Engineer: The target is a YhcH/YjgK/YiaL family protein from Bacillota, possibly one domain of it.

Target sequence: MFVGNISQYDKESRFLPEYIRPWIEKLVSLAKSDLQPGRHTFDTVNYMNVDVTETAPAGQRLMEAHRDYIDIQYVLDGEETIGWQPLCQAGPVVDDSRADSDAWFYNPDVAADTVIAMTPGTYAVFTPADGHRCLCAPDGQGKAIKKAILKIHV

Starting minibinder: MSKAEQAEALLERAARELDVDRDEIEVLHGQLPSERGRLYIILNNRIIAVYLYRDGEFEKLWERELRRRR

The predicted pose of the binder on its target:
Amino acid sequence: MFVGNISQYDKESRFLPEYIRPWIEKLVSLAKSDLQPGRHTFDTVNYMNVDVTETAPAGQRLMEAHRDYIDIQYVLDGEETIGWQPLCQAGPVVDDSRADSDAWFYNPDVAADTVIAMTPGTYAVFTPADGHRCLCAPDGQGKAIKKAILKIHV
Amino acid sequence: MSKAEQAEALLERAARELDVDRDEIEVLHGQLPSERGRLYIILNNRIIAVYLYRDGEFEKLWERELRRRR
Repeated sequence: MFVGNISQYDKESRFLPEYIRPWIEKLVSLAKSDLQPGRHTFDTVNYMNVDVTETAPAGQRLMEAHRDYIDIQYVLDGEETIGWQPLCQAGPVVDDSRADSDAWFYNPDVAADTVIAMTPGTYAVFTPADGHRCLCAPDGQGKAIKKAILKIHV
Repeated sequence: MSKAEQAEALLERAARELDVDRDEIEVLHGQLPSERGRLYIILNNRIIAVYLYRDGEFEKLWERELRRRR
């Protein structure tokens, strides 16, 4: 897991995995335009989802992880918190019915989360070893958010 | 079936299957592409069950163990 800010990316980039850096730079460049909601395909395996949705109280969100993809998450408009746990501490899978979409759901309980504040300019990198509870409302009140999620095949 | 119709239909079923008062629970749809077809049953601000809607059917994927003394 890595959390950074694009305003200091030149100080952060050398400490990121080499093959992730071009993807963060691509996401930031694309985010300067008005990105349309939906899936944006880059090649045979790598893509980006642009989601326009709402946050919700953290207790109403499941933790998820991906086995074949790295997430690069970026807030385009609005804000959220993301609950993080190392996956070894997230307990058993509670829902694997979307394994065909590389989605594995964990732990409905939030008490052990490390909470990551996500505002425009913040980027977060989640590996297959990272459980992440996305779309949590910072104040517990659901609000509109637009975010980009870049999916990088491992 | 629309998302509104799915939530309404599941509310009555989930109350029966989970043995909870339908007036105390809420049904919420999953919000991400990875959550397509998910419905969450909320009691006291906590997920107590996860359902999947697929091919016109609901399937309960998980439920929280609720301790009730009667």

Analyst: All structures and outcomes here come from computation, with no experimental measurement.

Engineer: The first trial makes Val50Ile and Arg64Glu in the binder. Val50, on the third strand, rests against the target's Leu62, and Arg64, in a loop, forms a salt bridge with the target's Asp109. What happens?

Analyst: Predicted affinity is much higher, and both replacements carry forward. Ile50 reaches the target's Val94 as well as Leu62, while the binder's Glu64 holds no steady contact. The binder's Arg46, Ile47 and Trp62 gain contacts with the target's Asn107, though a few others disappear. The extra methyl group may fill a hydrophobic space better, but neither replacement is isolated.

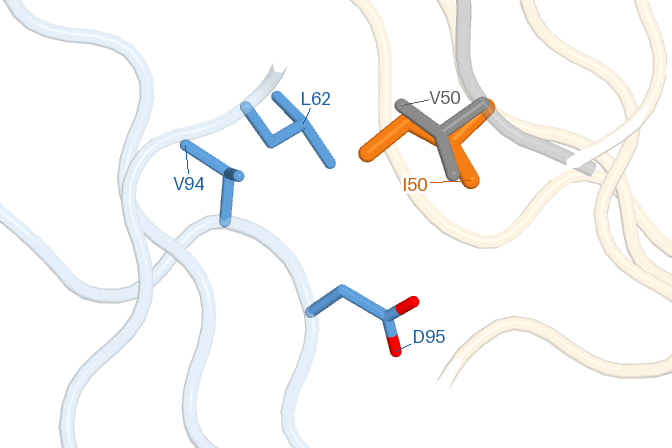
Val50Ile near the target's Leu62, Val94 and Asp95, with the old side chain gray, the new one orange and target residues blue. In every panel, a dashed line is a polar contact in that particular model; the text counts only contacts that most of the models share.

Engineer: What about Gln31Glu with Leu32Val? In this binder loop, Gln31 hydrogen-bonds to the backbone of the target's Glu54, and Leu32 lies against its Leu135.

Analyst: The pair ranks far lower than the best design so far. Glu31 makes a backbone hydrogen bond with the target's Thr53 but sits near the like charge of Glu54. The shorter Val32 touches Thr53 instead of Leu135. Either repulsion or lost hydrophobic contact could be responsible.

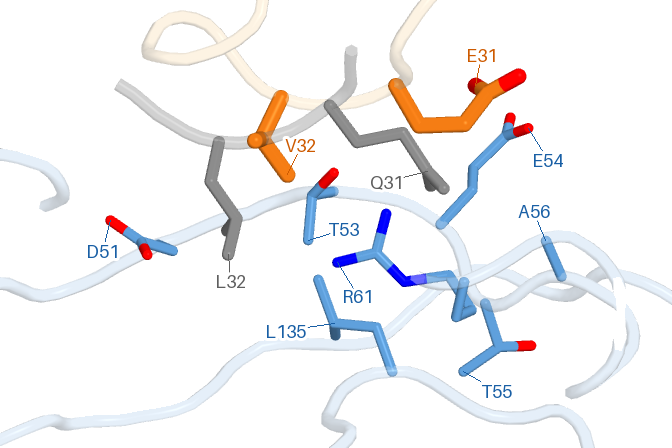
Gln31Glu and Leu32Val near the target's Thr53, Glu54 and Leu135.

Engineer: Suppose Gln31Glu comes with Ser34Thr instead. The binder's Ser34, in the same loop, only grazes the target's Arg98 and Phe105.

Analyst: That scores far below the best design so far. Thr34 gains a backbone hydrogen bond with the target's Arg98 and touches Ala103, but Glu31 loses the bond to Glu54 and hardly meets Thr53. The binder's Arg46 also loses its salt bridge to the target's Asp109. These losses probably outweigh the gains.

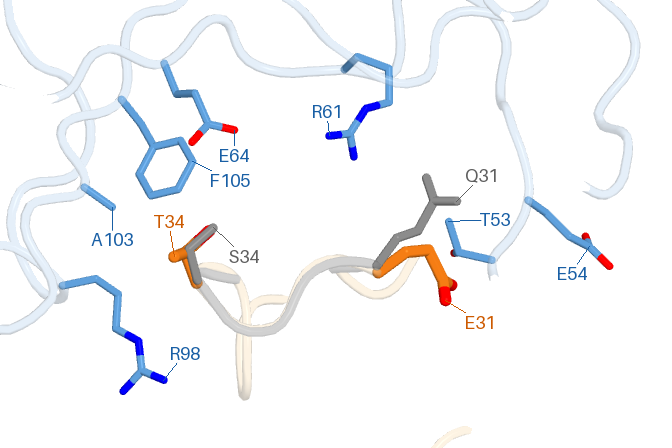
Gln31Glu and Ser34Thr near the target's Thr53, Glu54, Arg98 and Ala103.

Engineer: And Gln31Glu with Ile50Thr? That changes the binder's contact with the target's Glu54 and its packing against Leu62 and Val94.

Analyst: It is far inferior by the score, and the binder cannot be placed reliably. Threonine would bring a hydroxyl to a hydrophobic patch, and glutamate cannot donate a hydrogen bond as glutamine does. Both are plausible costs.

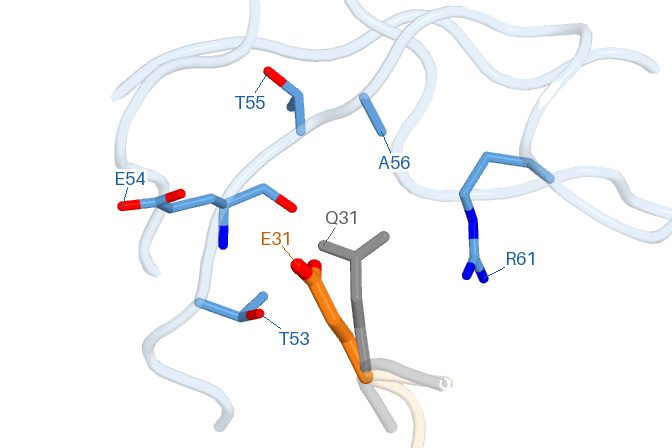
Gln31Glu, laid onto the earlier design's pose, near the target's Thr53 and Glu54.

Engineer: Next is Arg46Gln alone. On the binder's third strand, Arg46 pairs with the target's Asp109 and hydrogen-bonds to the backbone of Asn107.

Analyst: Predicted affinity is much lower. Gln46 makes neither interaction and merely brushes the target's Gly59 and Pro108. As a single replacement, it suggests that arginine's reach and positive charge matter here.

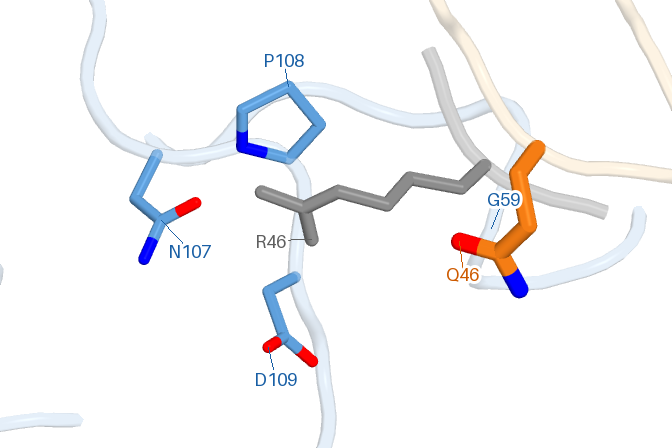
Arg46Gln near the target's Gly59, Asn107, Pro108 and Asp109.

Engineer: How do Glu35Leu and Arg38Lys fare? The binder's loop residue Glu35 forms a salt bridge with the target's Arg61. Arg38, on the second strand, pairs with the target's Asp95, hydrogen-bonds to Ser97 and lies against Arg98 despite their like charges.

Analyst: They rank far lower, with no dependable pose. Leucine cannot form a salt bridge, and lysine keeps the charge but lacks arginine's flat, branched hydrogen-bonding group. Either could undermine the fit.

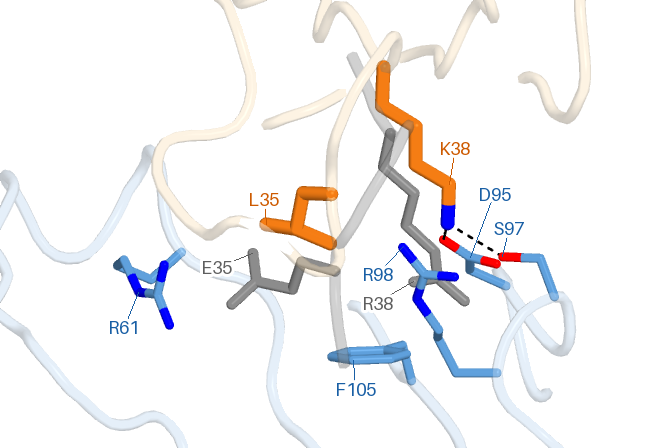
Arg38Lys and Glu35Leu near the target's Arg61, Asp95, Ser97 and Arg98.

Engineer: What does Leu28Ala do? Leu28 sits on the binder's first strand, against the target's Gln60.

Analyst: It scores far above the best design so far and is kept. Ala28 still touches Gln60, and the binder's Gln31 now also meets the target's Arg61. A smaller side chain may let the neighboring loop settle, though the contacts hardly explain so large a gain.

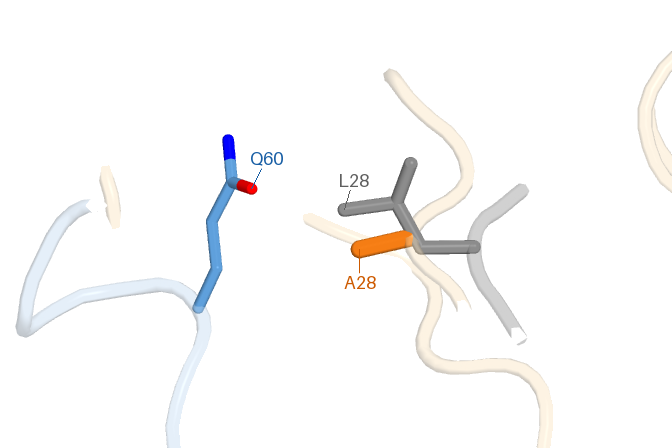
Leu28Ala beside the target's Gln60.

Engineer: Now take Gln31Glu with Glu35Gly. The binder's Gln31 hydrogen-bonds with the target's Thr53 and Glu54 and touches Arg61. Glu35 pairs with that arginine and rests on the target's Phe105.

Analyst: Predicted affinity is far lower. Glu31 touches the target's Ala56 and Arg61 but lies near the negative Glu54, and Gly35 only skims Arg98. The binder's Leu32 also leaves the target's Asp51 and Leu135. Lost anchoring and added flexibility may together unsettle the loop.

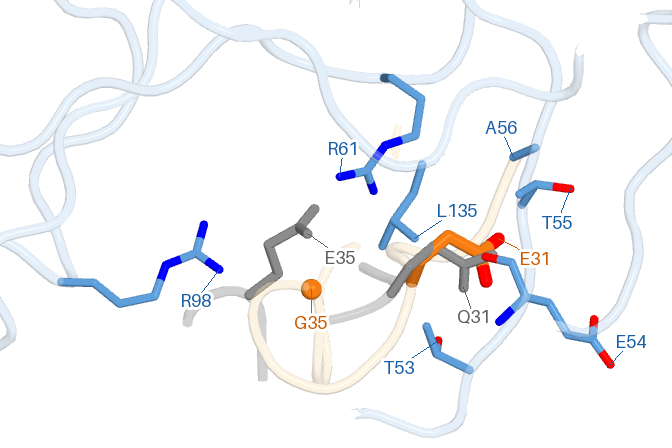
Gln31Glu and Glu35Gly near the target's Glu54, Ala56, Arg61 and Arg98.

Engineer: What about Ser34Trp, where the binder's serine has only glancing contact with the target's Arg98 and Phe105?

Analyst: It ranks lower. Trp34 does pack against both, and the binder's Leu32 picks up the target's Thr53. However, the binder's Gln31 loses its hydrogen bonds and its contact with the target's Arg61. The bulky ring seems to gain its contacts by displacing the rest of the loop.

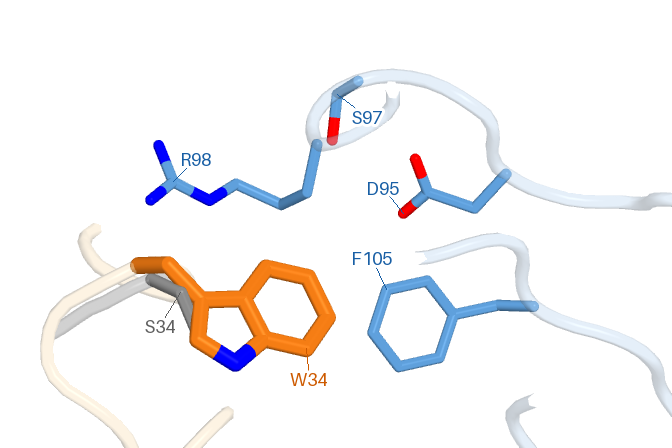
Ser34Trp near the target's Arg98 and Phe105, with the old binder laid onto the new pose.

Engineer: Then Glu35Gln with Arg36Tyr? The binder's Glu35 engages the target's Arg61 and Phe105, and its loop neighbor Arg36 has a backbone hydrogen bond with the target's Arg98.

Analyst: This variant is far inferior by the score. Gln35 keeps Phe105 but loses the salt bridge, Tyr36 finds no stable partner, and the binder's Gln31 and Leu32 shed contacts. Glutamine is nearly glutamate's shape, so the missing charge is a suspect, but tyrosine may contribute.

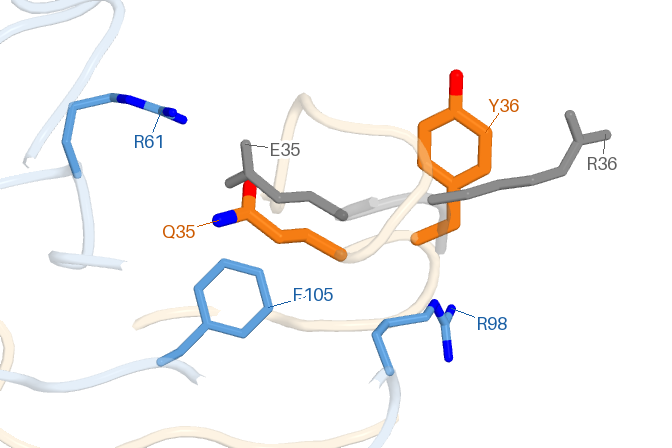
Glu35Gln and Arg36Tyr near the target's Arg61, Arg98 and Phe105.

Engineer: Consider Asn45Tyr and Arg46Phe on the binder's third strand. Asn45 scarcely reaches the target's Gly59, while Arg46 bonds with its Asn107 and Asp109.

Analyst: They score far below the best design so far, and the binder's position is uncertain. Phenylalanine can supply neither of arginine's polar interactions, which fits the result for Arg46Gln. The tyrosine's share is unknown.

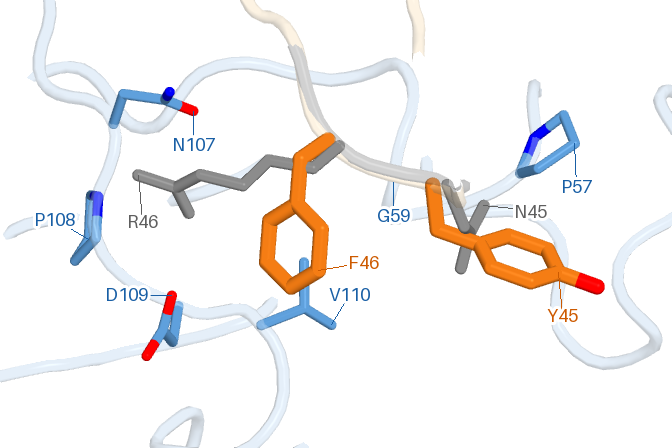
Arg46Phe and Asn45Tyr, laid onto the earlier design's pose, near the target's Gly59, Asn107 and Asp109.

Engineer: And Arg46Phe with Glu64Asp? The binder's Glu64 makes only faint contact with the target's Asn107, one of Arg46's partners.

Analyst: Predicted affinity is again much lower, without a trustworthy pose. Losing Arg46 is the likelier cause, since every variant lacking it has done poorly, although the shorter aspartate is not tested separately.

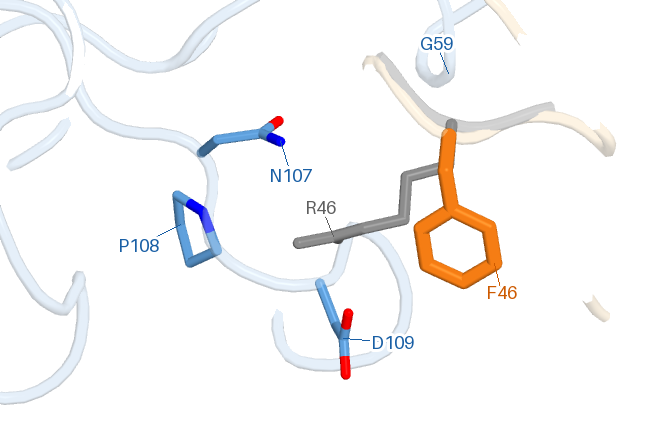
Arg46Phe, laid onto the earlier design's pose, near the target's Asn107 and Asp109.

Engineer: What of Leu32Ile with Ile42Lys? The binder's Leu32 lies against the target's Asp51 and Leu135, and Ile42, on the second strand, against its Gln60.

Analyst: The combination ranks far lower and yields no reliable placement. Isoleucine branches closer to the backbone than leucine, and lysine puts a charge where a nonpolar side chain packed. Either might spoil the fit.

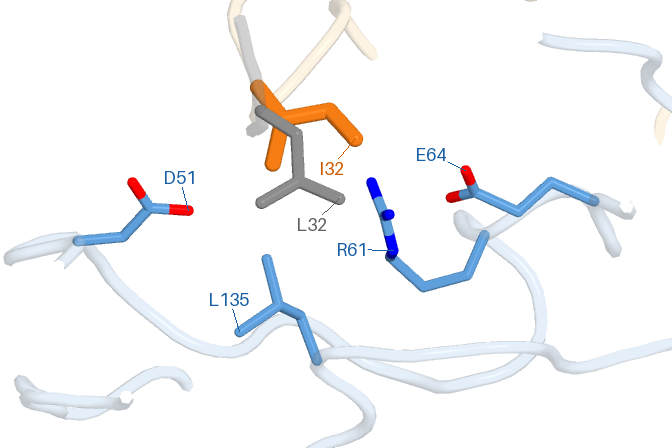
Leu32Ile near the target's Asp51, Arg61, Glu64 and Leu135.

Engineer: Next come Ser34Glu and Leu61Tyr. The binder's Ser34 grazes the target's Arg98 and Phe105, and its Leu61, on the fourth strand, grazes the target's Asp95 and Ser97.

Analyst: They are inferior by the score, despite new contacts. Tyr61 packs against the target's Asp95 and Ser97 and hydrogen-bonds to Asp96, and the binder's Glu26 bonds to the target's Gln60. Glu34 meets the target's Arg98, Ala103 and Phe105 but approaches its negative Glu64. Meanwhile the binder's Leu32, Arg38 and Ile50 each lose packing. Repulsion and those losses may outweigh the additions.

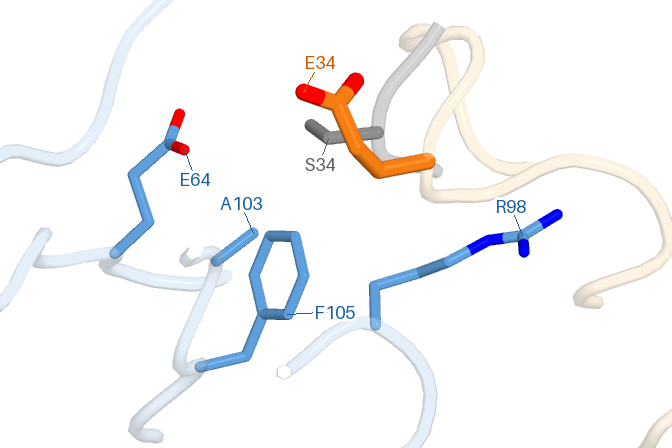
Ser34Glu near the target's Glu64, Arg98, Ala103 and Phe105.

Engineer: How about Gln31Tyr with Glu64Asp? The binder's Gln31 contacts the target's Thr53, Glu54 and Arg61, while the binder's Glu64 just brushes the target's Asn107.

Analyst: Predicted affinity is far lower. Tyr31 lies against the target's Glu54 and Ala56, without the hydrogen bonds or the Arg61 contact. Asp64 has no steady partner, and the binder's Leu32 loses the target's Asp51. The ring may fit poorly, though this pair cannot establish that.

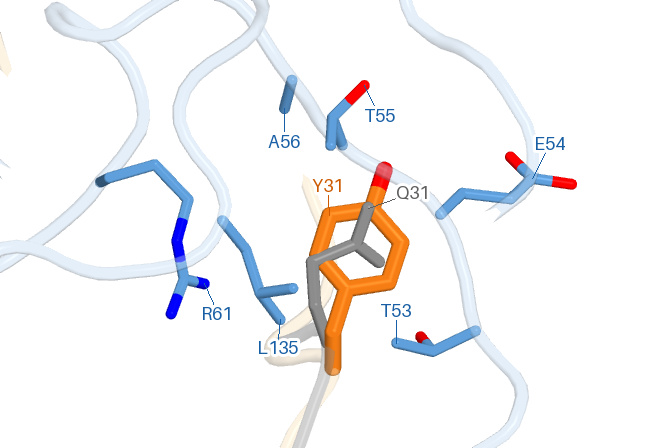
Gln31Tyr near the target's Thr53, Glu54, Ala56 and Arg61.

Engineer: What happens with Leu32His and Glu35Arg? The binder's Leu32 touches the target's Asp51 and Leu135, and Glu35 its Arg61 and Phe105.

Analyst: The variant scores far below the best design so far and adopts a different pose. His32 makes a backbone hydrogen bond with the target's Asp109 and touches Ala111, and Arg35 also lies against Asp109. In the former pose, Arg35 would face the target's positive Arg61, which may help drive the move.

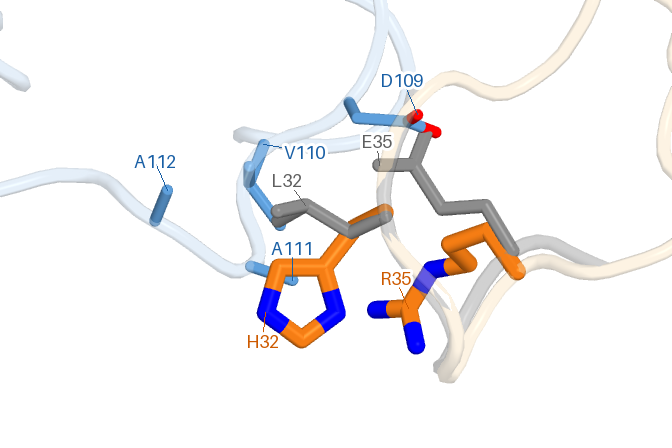
Leu32His and Glu35Arg near the target's Asp109 and Ala111, with the old binder laid onto the new pose.

Engineer: And Gln31Leu with Arg36Lys? The binder's Gln31 hydrogen-bonds with the target's Thr53 and Glu54 and touches Arg61, while Arg36 has its backbone bond with the target's Arg98.

Analyst: This ranks higher and becomes the best design so far. Leu31 gives up the bond to Glu54, keeps the backbone bond with Thr53 and nestles against the target's Thr55, Arg61 and Leu135. Lys36 only brushes Arg98. Added nonpolar packing is a plausible reason, but the two replacements are not separated.

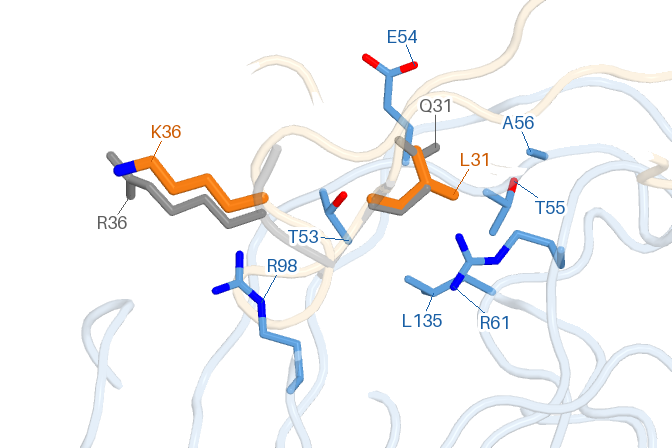
Gln31Leu and Arg36Lys near the target's Thr53, Thr55, Arg61, Arg98 and Leu135.

Engineer: What about Leu31Tyr alone, changing the binder's leucine that sits among the target's Thr55, Arg61 and Leu135?

Analyst: Predicted affinity is much lower. Tyr31 retains the backbone bond with the target's Thr53 but trades those three contacts for Glu54 and Ala56, and the binder's Leu32 loses the target's Asp51. The ring probably cannot fit where leucine does, consistent with the earlier tyrosine here.

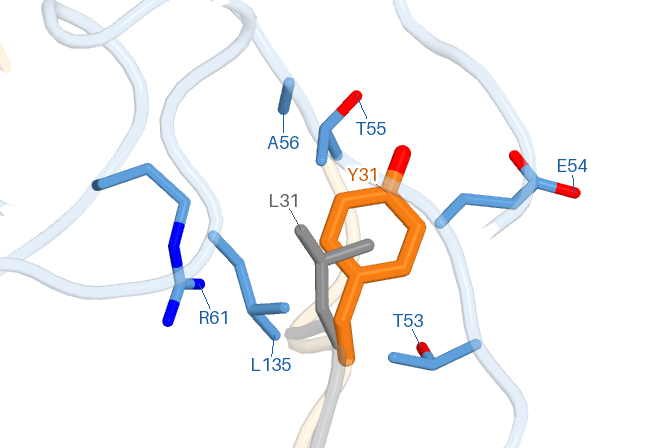
Leu31Tyr near the target's Glu54, Thr55, Ala56, Arg61 and Leu135.

Engineer: Which design is best overall?

Analyst: The one carrying Leu28Ala, Gln31Leu, Arg36Lys, Val50Ile and Arg64Glu. It ranks far higher than the start, and its interface is predicted with confidence.

Final sequence: MSKAEQAEALLERAARELDVDRDEIEVAHGLLPSEKGRLYIILNNRIIAIYLYRDGEFEKLWEEELRRRR

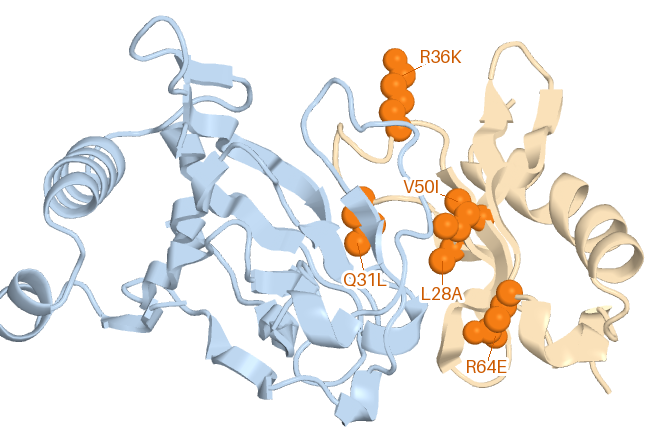
The final complex, with the target pale blue, the binder pale orange and the side chains that differ from the start as orange spheres.

Engineer: So what does this target want from a binder?

Analyst: The predictions favor nonpolar packing supported by matched charges. The binder's Leu31 and Leu32 cover the target's Leu135, while its Tyr40, Ile42, Ile47, Ile50 and Trp62 spread over the stretch from the target's Gln60 to Leu62 and onto Val94. Three salt bridges join the binder's Glu35, Arg38 and Arg46 to the target's Arg61, Asp95 and Asp109, respectively, with the clearest evidence for Arg46. Small side chains are favored at binder positions 28 and 34.

The predictions disfavor tyrosine at 31, tryptophan at 34 and losing arginine at 46. On evidence from paired replacements only, they also argue against glutamate at 31, removing the negative charge at 35, and polar residues at 42 or 50. Extra contacts seem to help little when they displace the ones already holding the interface.